The target is a DUF488 domain-containing protein from Bacillales.

Target sequence: MELYTTGYEGELIDQWVEKLRDAGVTVLVDIRERAISRKKGFSKTALRNQLEANDISYLHYRDLGSPSEIRKKLMRDKDYISFFEQYNQHLNDQEEKLRELATILEHEKACLMCFEKNHRQCHRSAVVERLEKIYPGEVRVEHL

Starting nanobody, numbered sequentially along the chain: EVQLVESGGGLVQAGGSLRLSCVASGIPIRFHLMAWYRQPPGNERDWVATIFLRVLWYADSVKGRFTVSRDNAKNTLYLQMNSLEPEDTATYYCWDRFFDIWGQGTLVTVSS

Here is the predicted structure of the unmutated complex.
Amino acid sequence: MELYTTGYEGELIDQWVEKLRDAGVTVLVDIRERAISRKKGFSKTALRNQLEANDISYLHYRDLGSPSEIRKKLMRDKDYISFFEQYNQHLNDQEEKLRELATILEHEKACLMCFEKNHRQCHRSAVVERLEKIYPGEVRVEHL
Amino acid sequence: EVQLVESGGGLVQAGGSLRLSCVASGIPIRFHLMAWYRQPPGNERDWVATIFLRVLWYADSVKGRFTVSRDNAKNTLYLQMNSLEPEDTATYYCWDRFFDIWGQGTLVTVSS
Repeated sequence: MELYTTGYEGELIDQWVEKLRDAGVTVLVDIRERAISRKKGFSKTALRNQLEANDISYLHYRDLGSPSEIRKKLMRDKDYISFFEQYNQHLNDQEEKLRELATILEHEKACLMCFEKNHRQCHRSAVVERLEKIYPGEVRVEHL
Repeated sequence: EVQLVESGGGLVQAGGSLRLSCVASGIPIRFHLMAWYRQPPGNERDWVATIFLRVLWYADSVKGRFTVSRDNAKNTLYLQMNSLEPEDTATYYCWDRFFDIWGQGTLVTVSS
């Protein structure tokens, strides 16, 4: 399974979508709890329209988003250890969604999307690690 | 604006076949995750099959008998149902994940 990840912090929509096309991504997987943004082009409907114009499908997995409570706490205290501990507890309830995503990855080049530029500061890295745990030796990851 | 309309339901004998259609209007469905559900009389809706791009999923109860497919030119989702059993009697609905919308349903009755 090939899996890409990216954030859109500091990105413009046109250049960001071009990056996805250049990597051969066919499915963008939006793992934000809320698919809204002040950045032009990155809210759900606008993003989907831009992606589909470039032959990239859009899926929103809100249940793979980081819950509001733990995200707000992180913004106050910058405690990433606590954040990832709590997010991983949340992921324990998401096995069905993770298996659905893995089935898509068998056929499509998917890219997980959240805001943060640094994947180590974003819940997308926890999703990758969980997939690697469920499917050991089967997941190849590239952070764009 | 966005609308799903199912058709093709009817009365069929056990062992028979039927093809359901779900015509979408207001949006192209090529890139969408879409599904078929069914509601047996007096019961809740049960998942039947899902299609997304090349990926197909089926409930265990219909594997090998039902096939979901899509015709992008006609903007239509299909459910081919073979080897029908009385337990398949239900109102069948199509569903679009992105808009979270349902069609009106089409009734399938399988007689023994």

All structures and binding outcomes described here were predicted by computation, and none was measured.

## Round 1: R97E

With the starting nanobody as the reference, the first mutation reversed a charge in CDR3. R97 had formed a salt bridge with target E100 and a hydrogen bond to the backbone of target H60. Predicted binding was reduced. The glutamate only grazed target L59 and H60, and the loss of both arginine interactions was a plausible cause.

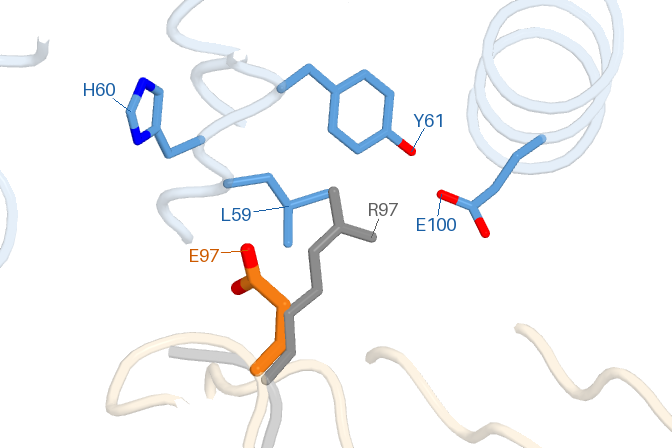
R97E beside target L59, H60, Y61 and E100, with the old side chain in gray, the new one in orange and target residues in blue. In every panel, a dashed line is a polar contact in that particular model; a bond that most other predictions lack is treated as absent in the text.

## Round 2: F31E/F98Y

Two phenylalanines were replaced together. F31 in CDR1 had rested against target E52, D55 and S57, and F98 in CDR3 against target K44, R48 and Y58. The pair was expected to hurt binding severely, and no reliable pose emerged. A glutamate next to two target acids may have been repelled, but its effect could not be separated from that of the added hydroxyl at 98.

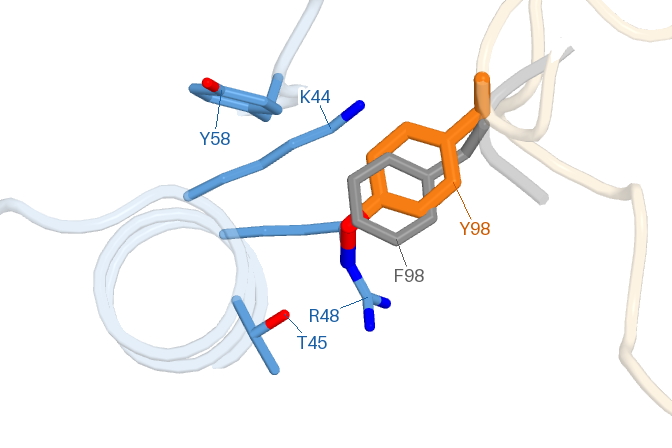
F98Y with target K44, T45, R48 and Y58.

## Round 3: F31I

Here F31 alone was changed, exchanging the ring that lay on target E52, D55 and S57 for a branched aliphatic group. The design ranked lower than the reference. I31 packed against target V27, S57 and L59 instead. Binder L33 and F52 lost target L59, binder W57 lost target E100, and binder R97 came near the like-charged target K97. These scattered changes suggested that the ring helped set the position of the whole nanobody.

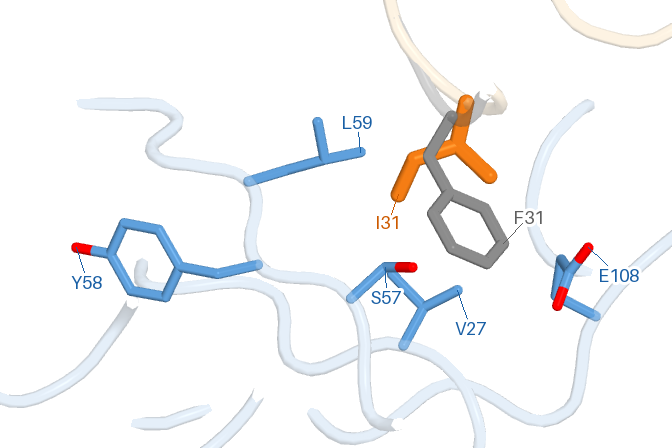
F31I with target V27, S57, Y58, L59 and E108, the old binder overlaid on the new pose.

## Round 4: L53D

L53 in CDR2, which had packed against target E108, became aspartate. By the model, this variant was far less likely to bind, and it could not be placed with confidence. Losing the leucine's nonpolar bulk was a likely cause, perhaps compounded by a negative charge close to the target's glutamate.

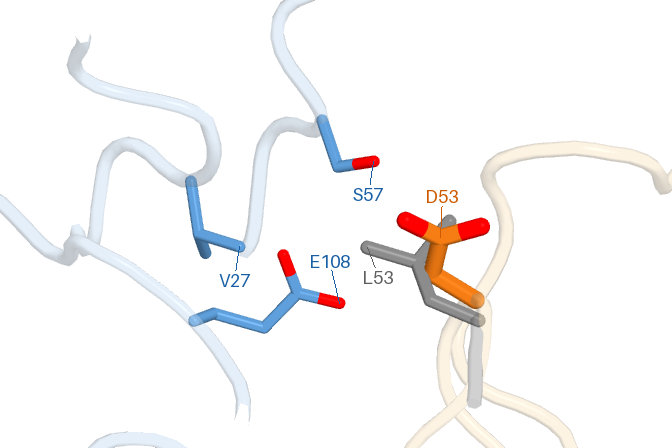
L53D with target V27, S57 and E108.

## Round 5: R97G

This mutation removed the side chain that had reached target E100 and the backbone of target H60. It was predicted to weaken binding greatly, leaving no dependable pose. Glycine could replace neither interaction, and its backbone freedom may also have loosened CDR3.

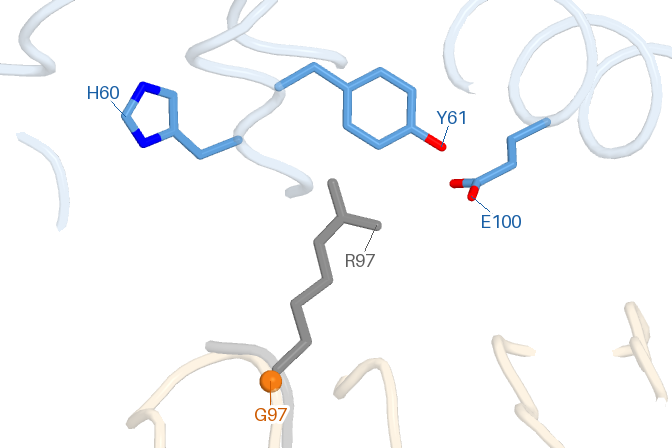
R97G with target H60, Y61 and E100.

## Round 6: F31Y

Tyrosine added a hydroxyl to the binder ring that packed on target E52, D55 and S57. The change was expected to hurt. Y31 nevertheless kept that packing, hydrogen-bonded to target D55 and made a backbone hydrogen bond with target S57. The contacts did not explain the decline, although a hydroxyl at an interface must repay the cost of shedding its water.

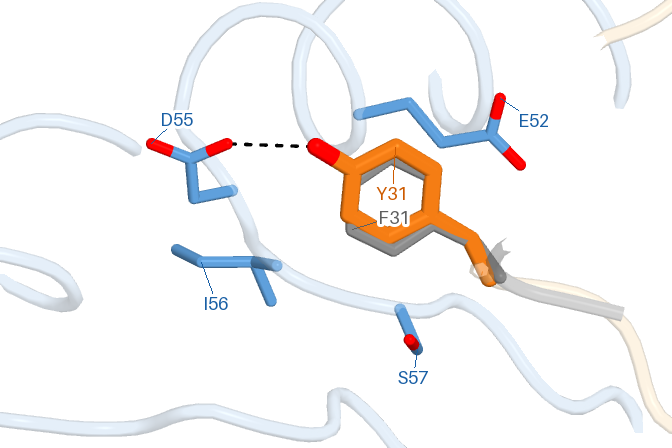
F31Y with target E52, D55, I56 and S57.

## Round 7: W57Y/F99Y

Tyrosines were placed in CDR2 and CDR3. W57 had covered target E100, T103 and I104 along a helix, whereas F99 had only brushed target R48. The double mutant ranked lower. Y57 hydrogen-bonded to target E100 and kept T103 but lost I104, Y99 hydrogen-bonded to target R48, and binder L53 gained packing on target S57. The new hydroxyls may have cost more to bury than their bonds returned, though neither mutation could be singled out.

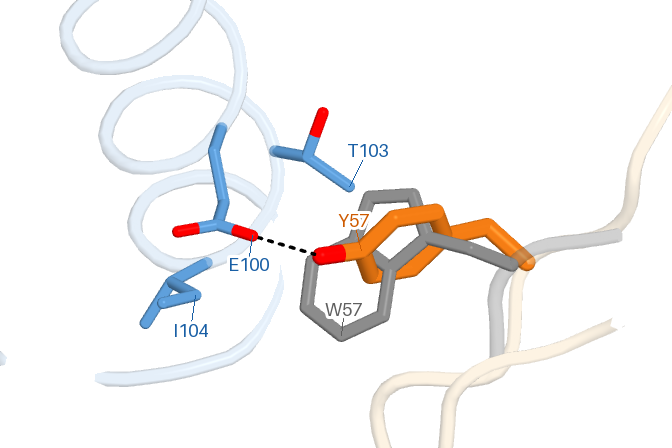
W57Y with target E100, T103 and I104.

## Round 8: L53A

The binder leucine against target E108 was shortened to alanine, with no change in charge. Predicted binding was sharply reduced. A53 still touched target E108, and binder V55 gained target I104, so the contacts offered little explanation. Since aspartate had also fared badly, leucine's size and nonpolar character probably mattered, whether for filling space or for shaping CDR2.

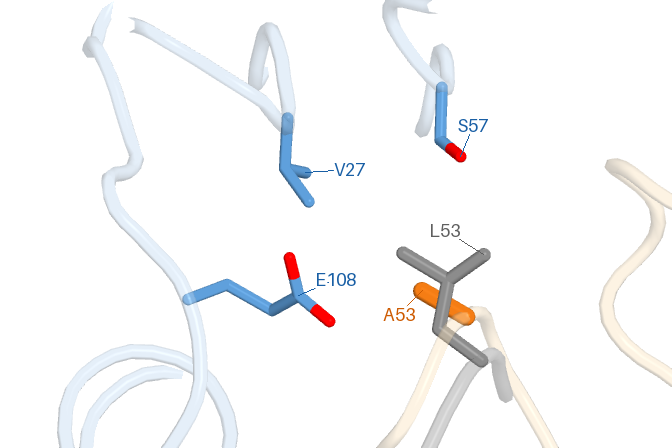
L53A with target V27, S57 and E108.

## Round 9: M34I

M34 in CDR1 had no steady contact with the target. Its replacement by isoleucine was predicted to strengthen binding, and this design became the reference. I34 did not engage the target either, but binder F31 gained a backbone hydrogen bond with target S57, binder H32 a hydrogen bond to target E52, and binder L53 packing on target S57. This position usually faces the nanobody core, so the stiffer, β-branched side chain may have settled the loops from beneath.

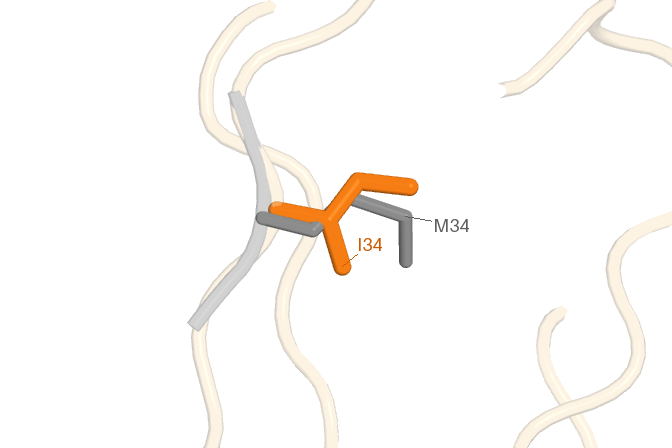
M34I, with no target residue near enough to be drawn.

## Round 10: I29V/R97D

I29 in CDR1, which had no persistent target contact, was trimmed to valine, and R97, the partner of target E100 and H60, became aspartate. Predicted binding was essentially unchanged, and the reference was retained. V29 stayed clear of the target, while D97 only skimmed target L59. After rounds 1 and 5 this tolerance was surprising, and the contacts did not account for it. I34 or V29 might have compensated, but the salt bridge was evidently not required in every setting.

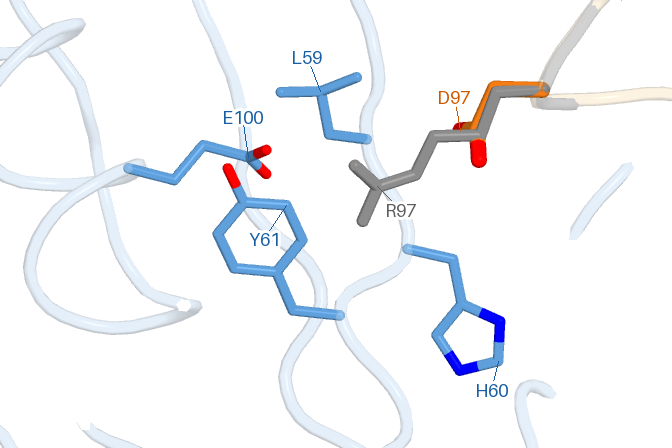
R97D with target L59, H60, Y61 and E100.

## Round 11: I29V/L33Y

I29V was next paired with a mutation of L33, a CDR1 residue that had packed on target L59. The design ranked higher, and both mutations passed into the new reference. V29 again made no steady contact. Y33 kept target L59 and extended to target E100, adding packing and a hydrogen bond. A ring long enough to span both residues offered a plausible reason for the gain, although neither mutation was tested alone.

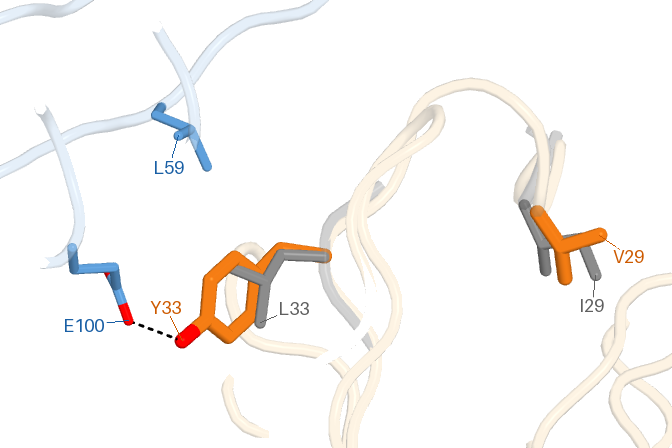
L33Y and I29V with target L59 and E100.

## Round 12: P28N

P28 in CDR1 had made only glancing contact with target E52. With asparagine there, the nanobody was more likely to bind, by the model, and it became the reference. N28 had no steady target contact, but binder H32 gained a hydrogen bond to target R48. Releasing proline's backbone constraint may have let the loop present that histidine better.

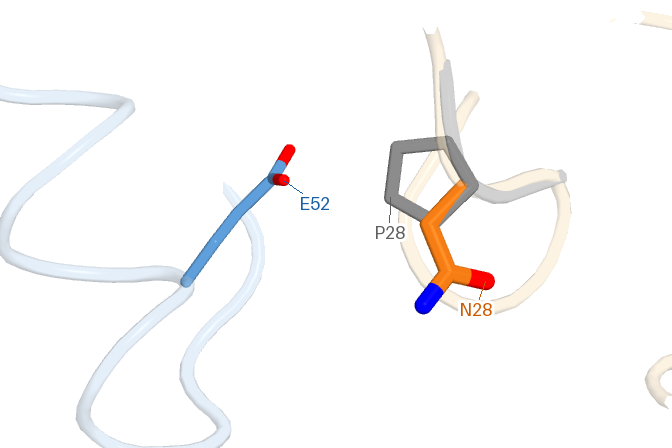
P28N with target E52.

## Round 13: F31V/F52K

Two aromatic binder residues were exchanged. F31 had packed on target E52, D55 and S57, with a backbone hydrogen bond to the last, and F52 in CDR2 had covered target V27, S57, L59 and I104. Predicted binding fell steeply, and no trustworthy pose was found. Valine lacked the ring favored at 31, while lysine would have brought a charge onto a largely hydrophobic patch. Either or both could have been responsible.

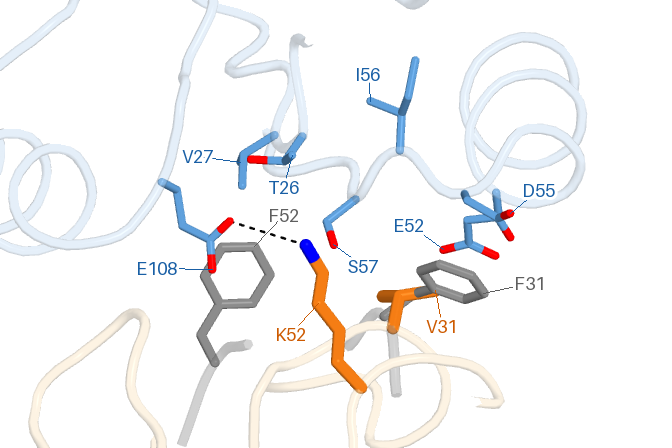
F31V and F52K with target T26, V27, E52, D55, I56, S57 and E108.

## Round 14: R54P

R54 in CDR2 had packed on target H107 and hydrogen-bonded to its backbone, and had held target E108 through a salt bridge and a backbone hydrogen bond. The proline variant ranked about level with the reference and was not adopted. P54 packed on both target residues without the polar bonds, while binder L53 lost target S57 and binder V55 lost target I104. The arginine's bonds may have been worth little in competition with water, or a more rigid loop may have offset the losses.

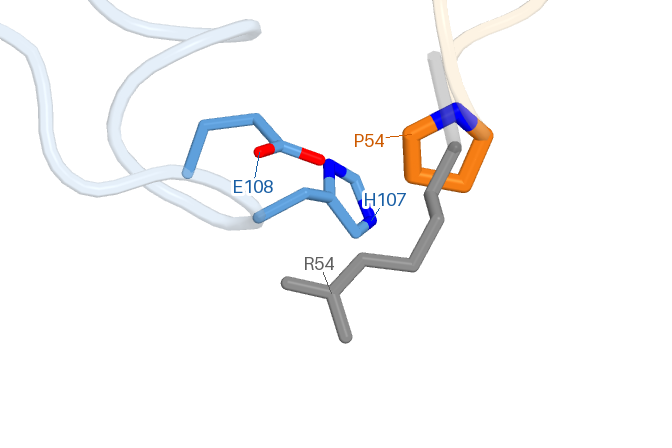
R54P with target H107 and E108.

## Round 15: W57F

Phenylalanine replaced the binder tryptophan lying over target E100, T103 and I104. The mutation was expected neither to help nor to hurt appreciably, so W57 stayed. F57 retained target E100 and T103 and lost I104. A smaller nonpolar ring thus appeared sufficient, making the lost I104 contact an unlikely sole explanation for round 7.

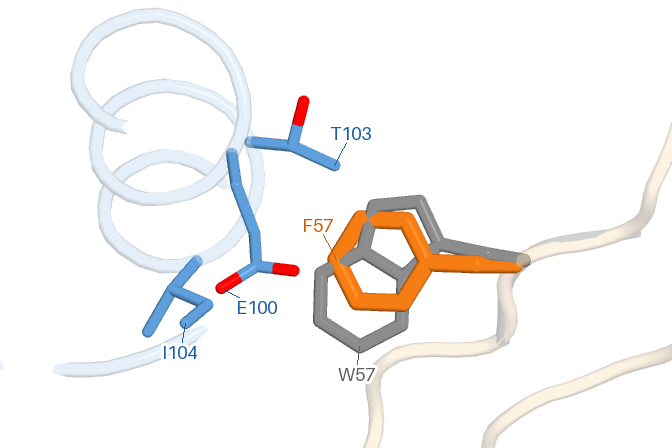
W57F with target E100, T103 and I104.

## The final design

The best design was the reference from round 12, carrying P28N/I29V/L33Y/M34I, all in CDR1. It ranked far higher than the starting nanobody, and its interface was predicted with confidence.

Final sequence: EVQLVESGGGLVQAGGSLRLSCVASGINVRFHYIAWYRQPPGNERDWVATIFLRVLWYADSVKGRFTVSRDNAKNTLYLQMNSLEPEDTATYYCWDRFFDIWGQGTLVTVSS

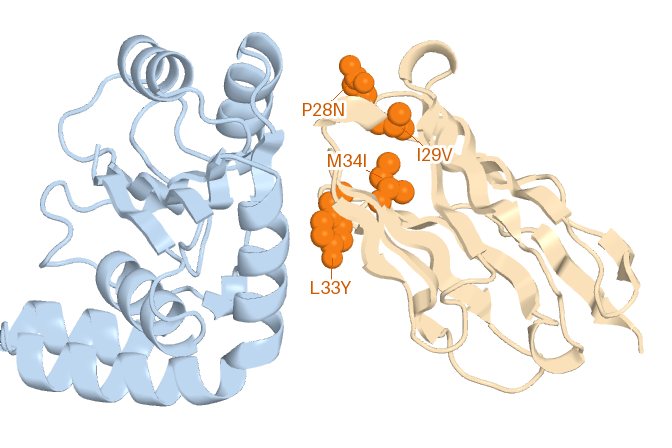
The final complex, with the target in pale blue, the binder in pale orange and the side chains that differ from the start as orange spheres.

## What the target wants from a binder

The predictions favored nonpolar side chains over the target strand containing S57 and L59 and its surroundings. Phenylalanine was preferred at binder position 31 and leucine at 53. Binder F52 covered the hydrophobic patch of target V27, L59 and I104, and binder F98 lay against target K44, R48 and Y58, although neither was mutated alone. At binder position 57, tryptophan and phenylalanine served about equally against the target helix.

Among polar contacts, the favored design used binder Y33 and R97 at target E100, binder H32 at target R48 and E52, and binder R30 at target D55. Arginine was the safer choice at 97, despite one tolerated aspartate variant, whereas it was replaceable at 54. Away from direct contact, the model preferred I34 and N28, probably for their influence on CDR1, with V29 accompanying Y33.

The predictions argued against shrinking or charging binder L53, placing glycine or glutamate at 97, and replacing F31. They also gave no support to adding a hydroxyl to an existing phenylalanine, even where it formed a new hydrogen bond.